The target is the MD-2-related lipid-recognition domain-containing protein from Cellia, shown here as a sequence that may be one domain of it: MTGYWIACVLYVSSVMVSCIKLNFESFEQTFGEDSMLCDVRVRKFNRTTSVLNGTFHILHDVSNEVQYQLDMYYSRLGNQQYNQLPMKLPSAGICDFIANLYTVYPEITAMFVNFPVANECPITVRDMHVFDREFPSEIWPVVMRKAGLWKLAVNGVFQGKPRLAFSFTLRATNE
The binder is a 68-residue minibinder, and the starting design, which serves as the first running best, reads: DEDDEDDKEEQLELMIKMFEFFSKRYLKVIKKLAKNKDSKKNRKALKRLIKYFIKFVKQFLEALEKFL

Folding the sequences together gives this model.
């Protein structure tokens, strides 16, 4: 009896997650090329998968005085008409942000070659590479399985002034 | 009007599901770190992560107030 219920829950959860795939659609840097140059693009890997590829060039050492914020936007129509999500992830200094990624979301740190090591501070000048990596859809909430276009905007702020801004979009589709 | 109420219900559901999903992940990691307090590295990570999670919960509560 209990085995059937467990199997049913696992099956439903698995089906719900695997019914929606998130694919990179675009990448754009809007500000801060002199702080970090994001020479990164989205390209098609095959007919169902798009990947991120390129290099992030960190041009200056940086520490926790630069605060990083992730803002999330959703376009129900799959176009440029976005609404900001009602809940935000808190900001953190870059060193703490990276340390938290290693502890909670190692899937993200694994996308990079030459990413700063855990607890490294300051973050020194370097090139960080992304070699044809797809978005790790399993870390995204099941609730974001809604078909449409998602935008994730990363903003670096120093003492209230913009320092860095880039964004990428993810298209949510049924497989 | 009717569209506004439907949008509010959808946004509330989305917000609750997001909170549930992210909280599950954070609490699992916090529990794992709390079990191995002998490591100085783990104690520092635990404190940092708890501080961040508290901020996350506060932002959820603030967002939830918008639906009163």
């Amino acid at each position: 009896m209990t085995g059937y219920w467990i199997a049913c829950v696992l099956y439903v959860s698995s089906v719900m997650v695997s019914c929606i795939k998130l694919n990179f659609e675009s990448f754009e840097q809007t500000f801060g090329e002199d702080s970090m140059l994001c020479d990164v693009r989205v390209r098609k890997f095959n007919r169902t998968t798009s990947v991120l590829n390129g290099t992030f060039h960190i041009l200056h050492d940086v520490s926790n005085e630069v605060q990083y914020q992730l803002d999330m936007y959703y376009s129900r129509l799959g176009n440029q008409q976005y609404n900001q999500l009602p809940m935000k992830l808190p900001s953190a200094g870059i060193c703490d942000f990276i340390a938290n990624l290693y502890t909670v979301y190692p899937e993200i740190t694994a996308m990079f070659v030459n990413f700063p090591v855990a607890n490294e501070c300051p973050i020194t000048v370097r090139d960080m590479h992304v070699f044809d990596r797809e978005f790790p859809s399993e870390i995204w909430p099941v609730v974001m399985r809604k078909a449409g276009l998602w935008k994730l905007a990363v903003n670096g702020v120093f003492q209230g002034k913009p320092r860095l801004a880039f964004s990428f979009t993810l298209r949510a589709t049924n497989e | 009007d009717e569209d506004d109420e439907d949008d509010k219900e959808e946004q509330l559901e989305l917000m609750i599901k997001m909170f549930e999903f992210f909280s599950k992940r954070y609490l699992k990691v916090i529990k794992k770190l709390a079990k191995n307090k002998d490591s100085k590295k783990n104690r520092k990570a635990l404190k940092r992560l708890i501080k961040y999670f508290i901020k996350f919960v506060k932002q959820f509560l603030e967002a939830l107030e918008k639906f009163l």
Every structure and every effect reported here is computed, not measured: the effects rest on an interface score from a structure prediction model.

The first mutant carries two replacements, E10→Y on the binder's helix 1 and L49→G on its helix 2. The thing to know about E10→Y with L49→G is that the pair is predicted to weaken the interaction with the target, so the running best stays as it was. In the running best, E10 forms salt bridges with target residues R76 and K146, while L49 packs against target V104. Y10 makes only light contact with target Y74 and K146, and G49 has no lasting contact at all. Binder R48 trades a hydrogen bond with target N100 for one with N119, and the side chain of Q59 gains one to the backbone of K88. A likely reason for the loss is that tyrosine has no negative charge to offer two basic residues, though the missing leucine may matter as well.

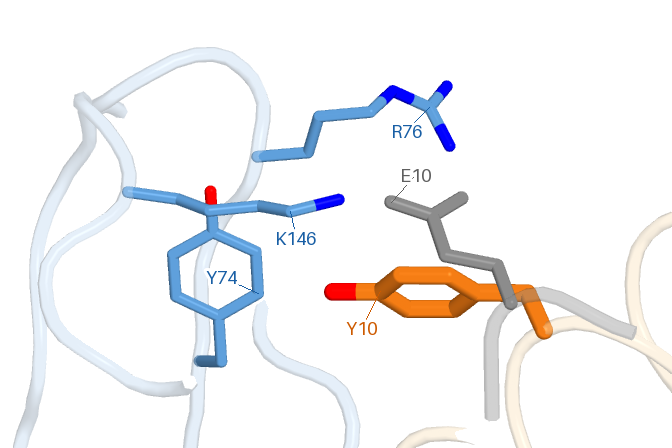
Close-up of E10→Y near target residues Y74, R76 and K146, with the old side chain in gray, the new one in orange and the target's residues in blue. Here and below, any dashes link polar atoms that lie close in one sampled model; only those that persist from model to model count as bonds in the text.

The next mutant has four replacements: M18→A and V29→E on helix 1, and K55→Y and Q59→V on helix 2. Of the two, the running best and this variant, the better binder of the target is predicted to be the running best, by a large margin. There, M18 packs on target L85, M87 and M144, V29 on T103 and V104, and both K55 and Q59 on P90. For the mutant, the model does not settle on a trustworthy placement, so its new contacts cannot be read. Alanine offers far less greasy surface than methionine, and glutamate puts a charge where valine was. Either could hurt, but the four changes cannot be separated.

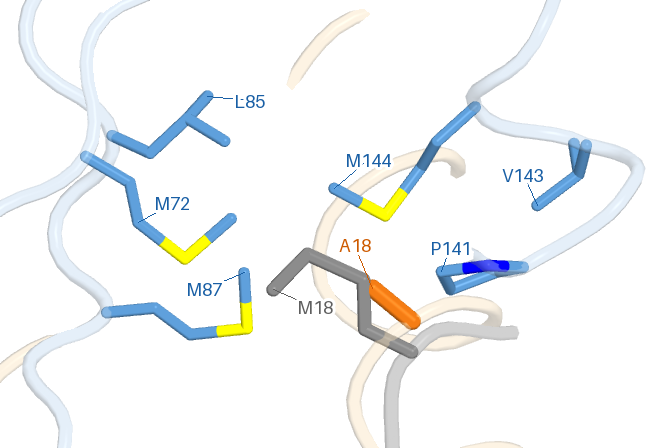
Close-up of M18→A with target residues M72, L85, M87, P141, V143 and M144.

Now come E10→Q, E13→R and R25→N on helix 1, with Y52→H on helix 2. The variant with all four — drop; it is predicted to bind the target much worse. Q10 loses the salt bridges to target R76 and K146. R25 had hydrogen-bonded to the backbone of target V104, packed on V104 and Y105, and formed a salt bridge with E107; N25 keeps none of this. Position 13 has no steady contact before or after. H52 still packs on target P90 and hydrogen-bonds to its backbone, as Y52 did, while binder Y26 and L49 both lose their packing on V104. The plainest inference is lost charge pairing, since glutamine and asparagine are both neutral.

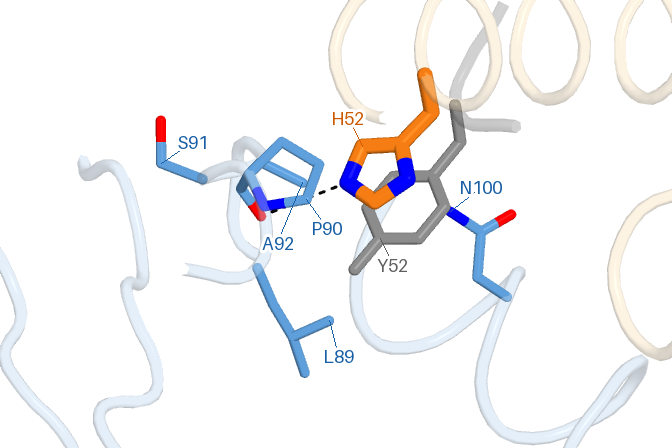
Close-up of Y52→H with target residues L89, P90, S91, A92 and N100.

Another mutant combines Q11→M and K17→A on helix 1 with Y52→F and F56→L on helix 2. The complex formed by the target and the binder bearing these replacements is predicted to be about as tight as with the running best, and none is carried forward. M11 packs on target N83, L85 and P86, where Q11 had only brushed P86. A17 stays against V143, as K17 did. F52 keeps its packing on P90 but loses the hydrogen bond to that residue's backbone, and L56 holds on to M87 and P90 but not L89. Elsewhere, binder L14 reaches W150 and F67 reaches P86. Perhaps the added nonpolar contact offsets what is lost.

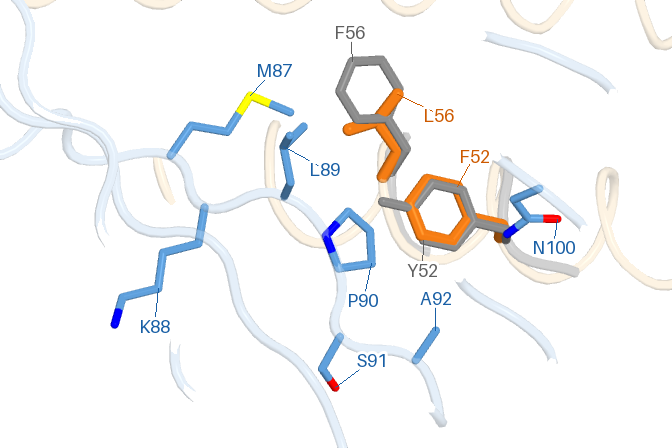
Close-up of F56→L and Y52→F with target residues M87, K88, L89, P90, S91, A92 and N100.

The following mutant, again built on the starting design, has K17→A, M18→L and F22→V on helix 1 and Q59→E on helix 2. Should the binder carry all four, its affinity for the target is predicted to rise, and the mutant becomes the new running best. A17 packs on target V143 and now M144. L18 gives up L85 and M87 but gains M72 while keeping M144. V22 only grazes Y105, where F22 had packed on Y105 and P141. E59 keeps P90 and adds M87. Among the neighbors, binder E10 now packs on Y74, and E13 packs on V143 and forms a salt bridge with K146, though L49 loses V104. That new charge pair is a plausible contributor, but no single replacement can be given the credit.

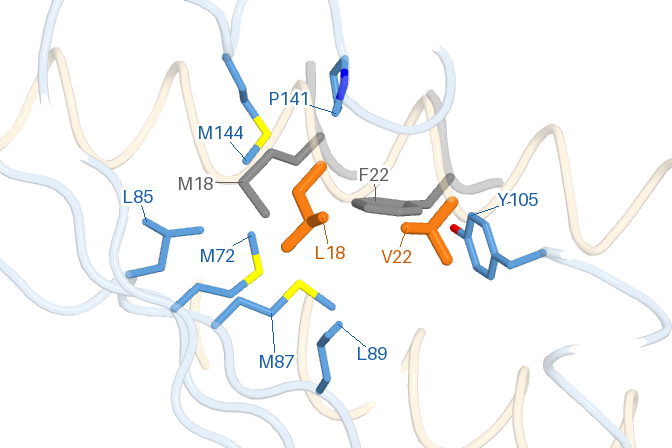
Close-up of M18→L and F22→V with target residues M72, L85, M87, L89, Y105, P141 and M144.

On this new background come A17→F, V22→M and Y26→F on helix 1, plus Y52→I on helix 2. Compared with the running best, the set is predicted to reduce affinity for the target severely, so none is kept. F17 touches target P141, V143 and M144 only loosely, whereas A17 packed on V143 and M144. M22 gains contact with L89, and F26 keeps Y26's packing on V104. I52 retains P90 but loses A92 and the hydrogen bond to the backbone of P90. Binder E13 also loses V143. Phenylalanine is much larger than alanine, so crowding at position 17 is one possible cause.

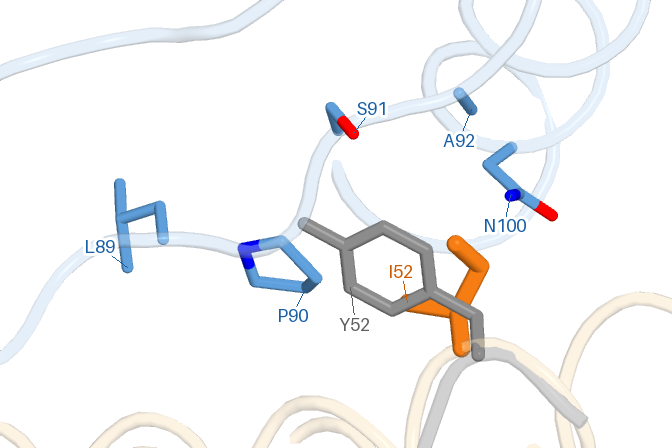
Close-up of Y52→I with target residues L89, P90, S91, A92 and N100.

The next four replacements are R25→K and Y26→H on helix 1, and R48→Q and F56→K on helix 2. The thing to know about this combination is that it is predicted to weaken the interaction with the target greatly; the running best stands. In that design, R25 bonds to the backbone of target V104 and pairs with E107, Y26 packs on V104, R48 packs on D96 and A99, and F56 packs on M87, L89 and P90. The model gives no dependable position for the mutant, so what replaces these contacts is unknown. A charged lysine in place of F56, facing mostly nonpolar target residues, is a reasonable suspect, but only one of four.

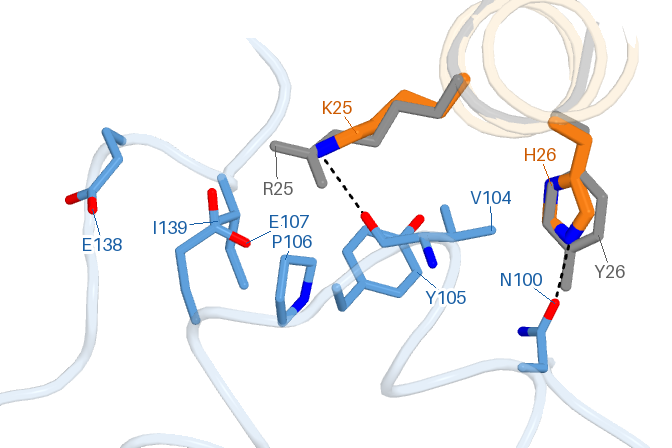
Close-up of R25→K and Y26→H with target residues N100, V104, Y105, P106, E107, E138 and I139.

R25→K appears again, this time with E59→N, F60→V and A63→V on helix 2. Of the two, the running best and this variant, the better binder of the target is predicted to be the running best, again by a wide margin. K25 still packs on target V104 and Y105 but loses both the hydrogen bond to V104's backbone and the salt bridge with E107. N59 gives up P90, keeps M87, and hydrogen-bonds to the backbone of K88. V60 keeps M87, and V63 keeps it and adds P86. Farther off, binder E13 loses V143 and L14 loses M144. Lysine carries the same positive charge as arginine, so charge alone evidently does not secure the pairing with E107, though the other replacements may share in the result.

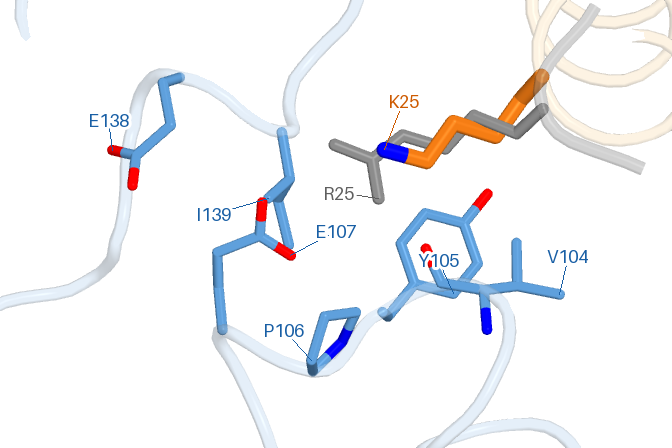
Close-up of R25→K with target residues V104, Y105, P106, E107, E138 and I139.

Two larger side chains come next: M15→Y on helix 1 and A63→W on helix 2. The variant with both — drop; it is predicted to bind the target worse. Yet the listed contacts look richer. Y15 keeps M15's packing on target P86 and M87 and adds hydrogen bonds to N83 and to the backbone of M72. W63 exchanges A63's packing on M87 for packing on L85 and hydrogen bonds to the backbone of L85 and P86. Binder E10 and Q11 shift partners, and E13 loses V143. The contacts do not explain the drop; strain from fitting two bulky rings is only a possibility.

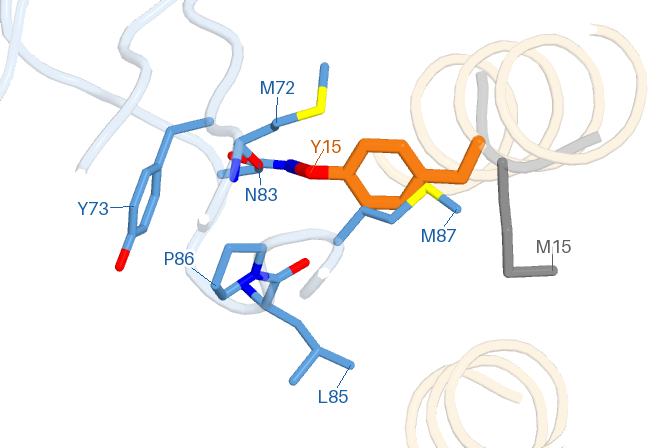
Close-up of M15→Y with target residues M72, Y73, N83, L85, P86 and M87.

Y26→A on helix 1 is paired with L49→N on helix 2. The complex formed by the target and the binder bearing both is predicted to be about as tight as with the running best, which is left unchanged. Y26 packs on target V104, while A26 only skims T103. L49 packs on N100, whereas N49 hydrogen-bonds to T103. Nearby, binder F19 gains M87, F21 gains Y105 and V22 gains V104, while L18 loses M144, R25 loses Y105 and R48 loses D96. These gains and losses may roughly cancel.

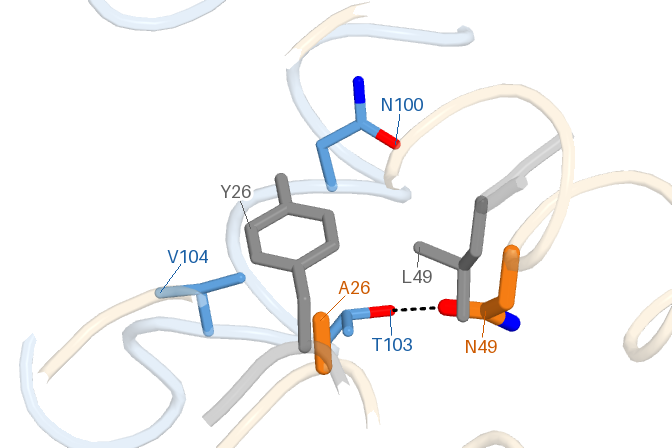
Close-up of L49→N and Y26→A with target residues N100, T103 and V104.

The next mutant has F21→H and V29→A on helix 1, and R48→V and Y52→F on helix 2. Should the binder carry these four, its affinity for the target is predicted to fall, and they are set aside. H21 keeps target I139 and P141, adds Y105, and hydrogen-bonds to the backbone of I139. A29 keeps T103 but loses V104. V48 still packs on D96 but not A99. F52 holds P90 and A92 and adds N100, without Y52's hydrogen bond to the backbone of P90. Binder L49 loses N100, and E59 loses both M87 and P90. One candidate reason is that valine cannot offer the acidic D96 a positive charge, as R48 can.

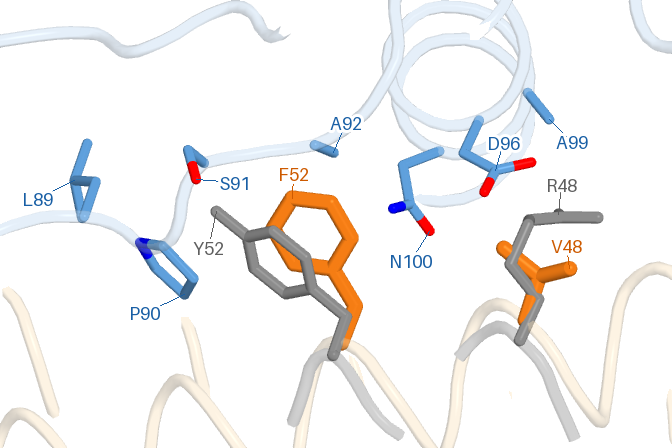
Close-up of Y52→F and R48→V with target residues L89, P90, S91, A92, D96, A99 and N100.

Two helix 1 replacements follow, L14→F and F21→Q. Compared with the running best, the pair is predicted to enhance affinity for the target, and both are carried forward in a new running best. L14 packs on target Y74, M144 and W150; F14 keeps all three and adds L85, V143 and K146. Q21 gives up F21's packing on I139 but hydrogen-bonds to that residue's backbone, and it stays against P141. In exchange, binder A17 and L18 lose M144, and E59 loses M87. The larger aromatic ring at 14 probably suits this largely nonpolar patch, but the two replacements were not tested apart.

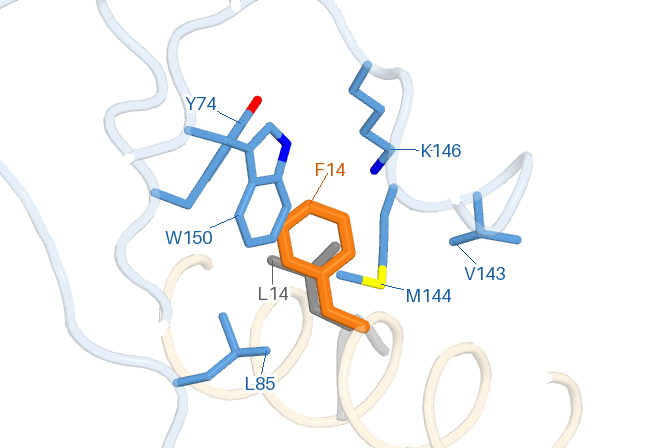
Close-up of L14→F with target residues Y74, L85, V143, M144, K146 and W150.

With those in place, the next mutant has E13→W, L18→Y, V22→M and Y26→L, all on helix 1. The thing to know about this set is that it is predicted to weaken the interaction with the target, so nothing changes in the running best. W13 rests only lightly on target V143, on which E13 packs. Y18 packs on M72, where L18 had loose contact with six residues, among them L85, M87 and M144. M22 gains L89 and V104, and L26 keeps V104. Binder V29 loses V104. Tryptophan also removes E13's negative charge, which may count against it near the basic K146, but the contacts do not settle the matter.

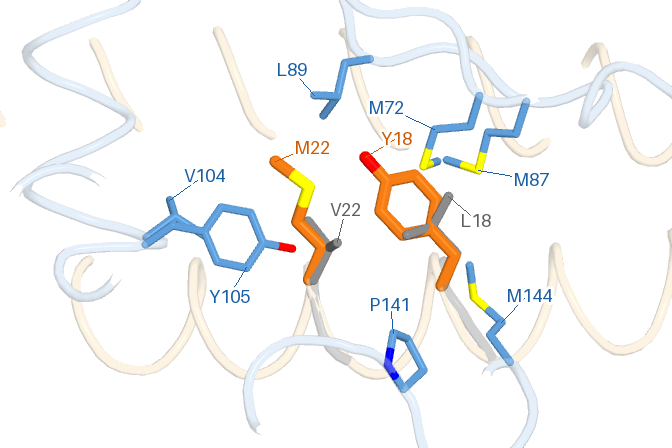
Close-up of L18→Y and V22→M with target residues M72, M87, L89, V104, Y105, P141 and M144.

Next are E10→L, E13→K and L18→G on helix 1, with F56→E on helix 2. Of the two, the running best and this variant, the better binder of the target is predicted to be the running best, and the gap is large. L10 still packs on target Y74 and adds K146, but E10's salt bridge with R76 is gone. K13 merely grazes V143. G18 is left with a faint touch on P141, and E56 keeps P90 while losing M87 and L89. Binder Q11 also loses its hydrogen bond to the backbone of Q84. The mutant gives up acidic charge near basic R76 and K146 and places a charge among nonpolar residues at 56; both fit the result, and neither is isolated.

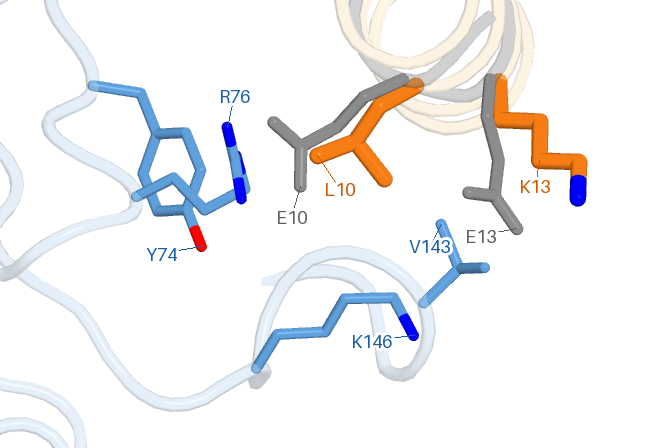
Close-up of E10→L and E13→K with target residues Y74, R76, V143 and K146.

Q11→F, A17→G and R25→E on helix 1 now join Y52→A on helix 2. The variant with all four — drop; it is predicted to bind the target far worse. In the running best, Q11 packs on target P86 and hydrogen-bonds to the backbone of Q84, A17 packs on V143, R25 holds V104, Y105 and E107, and Y52 packs on P90 and A92 and bonds to the backbone of P90. The mutant's placement is too uncertain to show what survives. Reversing the charge at 25 would set glutamate near the target's own E107, a likely source of repulsion, though three other changes come with it.

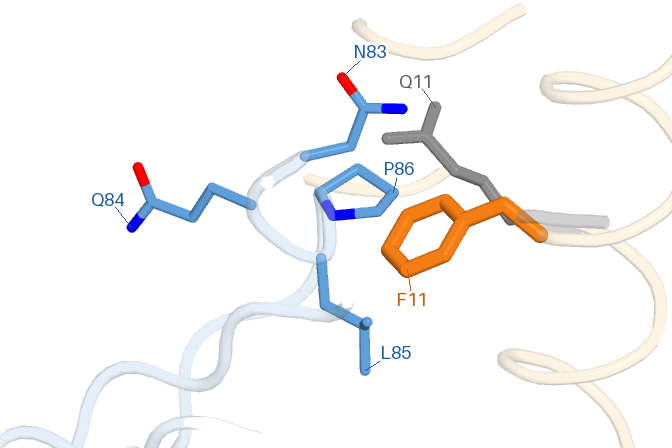
Close-up of Q11→F, laid onto the earlier design's pose, with target residues N83, Q84, L85 and P86.

Y26→A returns, now with K66→Q on helix 2. The complex formed by the target and the binder bearing both is predicted to be no tighter or looser to any clear degree, and the running best is retained. A26 touches target V104 only lightly, where Y26 packs on it. K66 barely meets P86, and Q66 has no steady contact. Binder Q21 gains a hydrogen bond to Y105 and V22 packs there too, while R48 swaps N100 for N119 and L49 loses N100. The new contacts around Y105 may make up for the smaller side chain at 26.

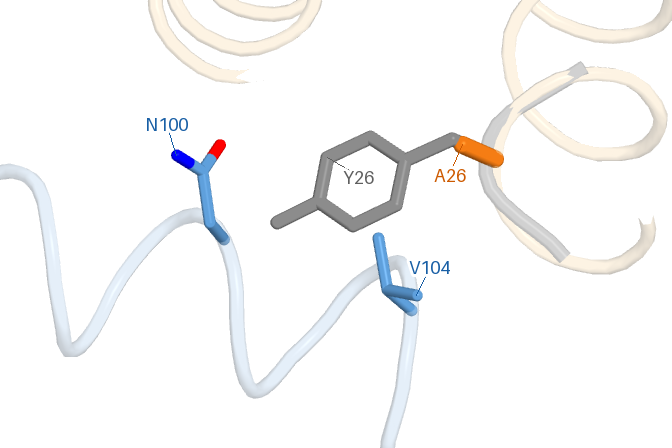
Close-up of Y26→A with target residues N100 and V104.

K66→Q also appears with D6→E on helix 1. Should the binder carry both, its affinity for the target is predicted to hold steady, and neither is adopted. E6 lies as loosely against target R76 as D6 does, and Q66 touches P86 as slightly as K66. Aspartate and glutamate share the same negative charge, and both positions sit at the margin of the contact, so a small effect is unsurprising.

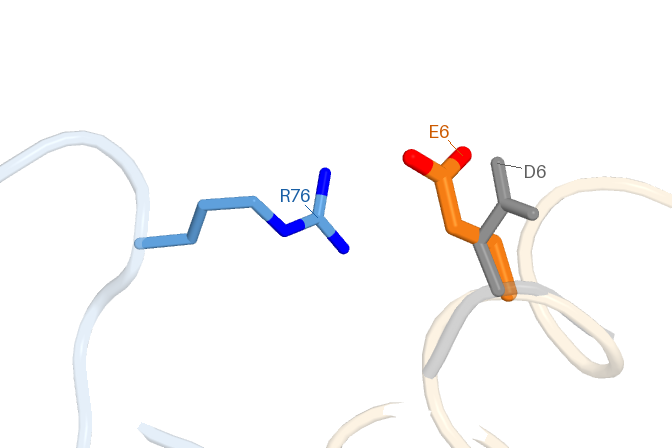
Close-up of D6→E with target residue R76.

The best design overall is therefore the one that gained L14→F and F21→Q on top of K17→A, M18→L, F22→V and Q59→E. It is predicted to bind far better than the starting design, and its sequence is: DEDDEDDKEEQLEFMIALFEQVSKRYLKVIKKLAKNKDSKKNRKALKRLIKYFIKFVKEFLEALEKFL

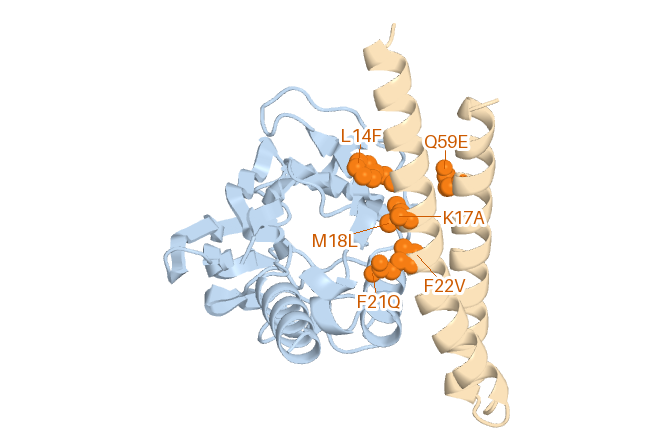
The whole final complex, with the target in pale blue, the binder in pale orange and the side chains that differ from the start as orange spheres.

Taken together, the predictions favor a binder that matches this target's mix of greasy and charged patches. At position 10 they favor an acid facing target R76 and K146: tyrosine, glutamine and leucine all came in losing mutants, though never alone. At 14, a large aromatic suits the pocket of Y74, L85, V143, M144, K146 and W150. Position 17 seems to want something small, such as alanine; phenylalanine and glycine both appeared in much weaker sets. At 25, arginine is the safest choice beside V104, Y105 and E107, since asparagine, lysine and glutamate all accompanied large losses. Arginine also looks sound at 48, near D96.

On helix 2, position 56 calls for a nonpolar side chain against M87, L89 and P90. Leucine was tolerated there, while lysine and glutamate came with large losses. Tyrosine at 52 is a good default against P90, but phenylalanine appeared in one neutral mutant as well as one weaker one, so its hydrogen bond may not be essential. Position 26 is forgiving, as alanine was twice neutral in company. The things to avoid are charges set against the nonpolar surface, lost or reversed charges opposite R76, K146 and E107, and the assumption that more contacts mean a better binder. Because nearly every replacement came with others, these remain leanings to test one at a time.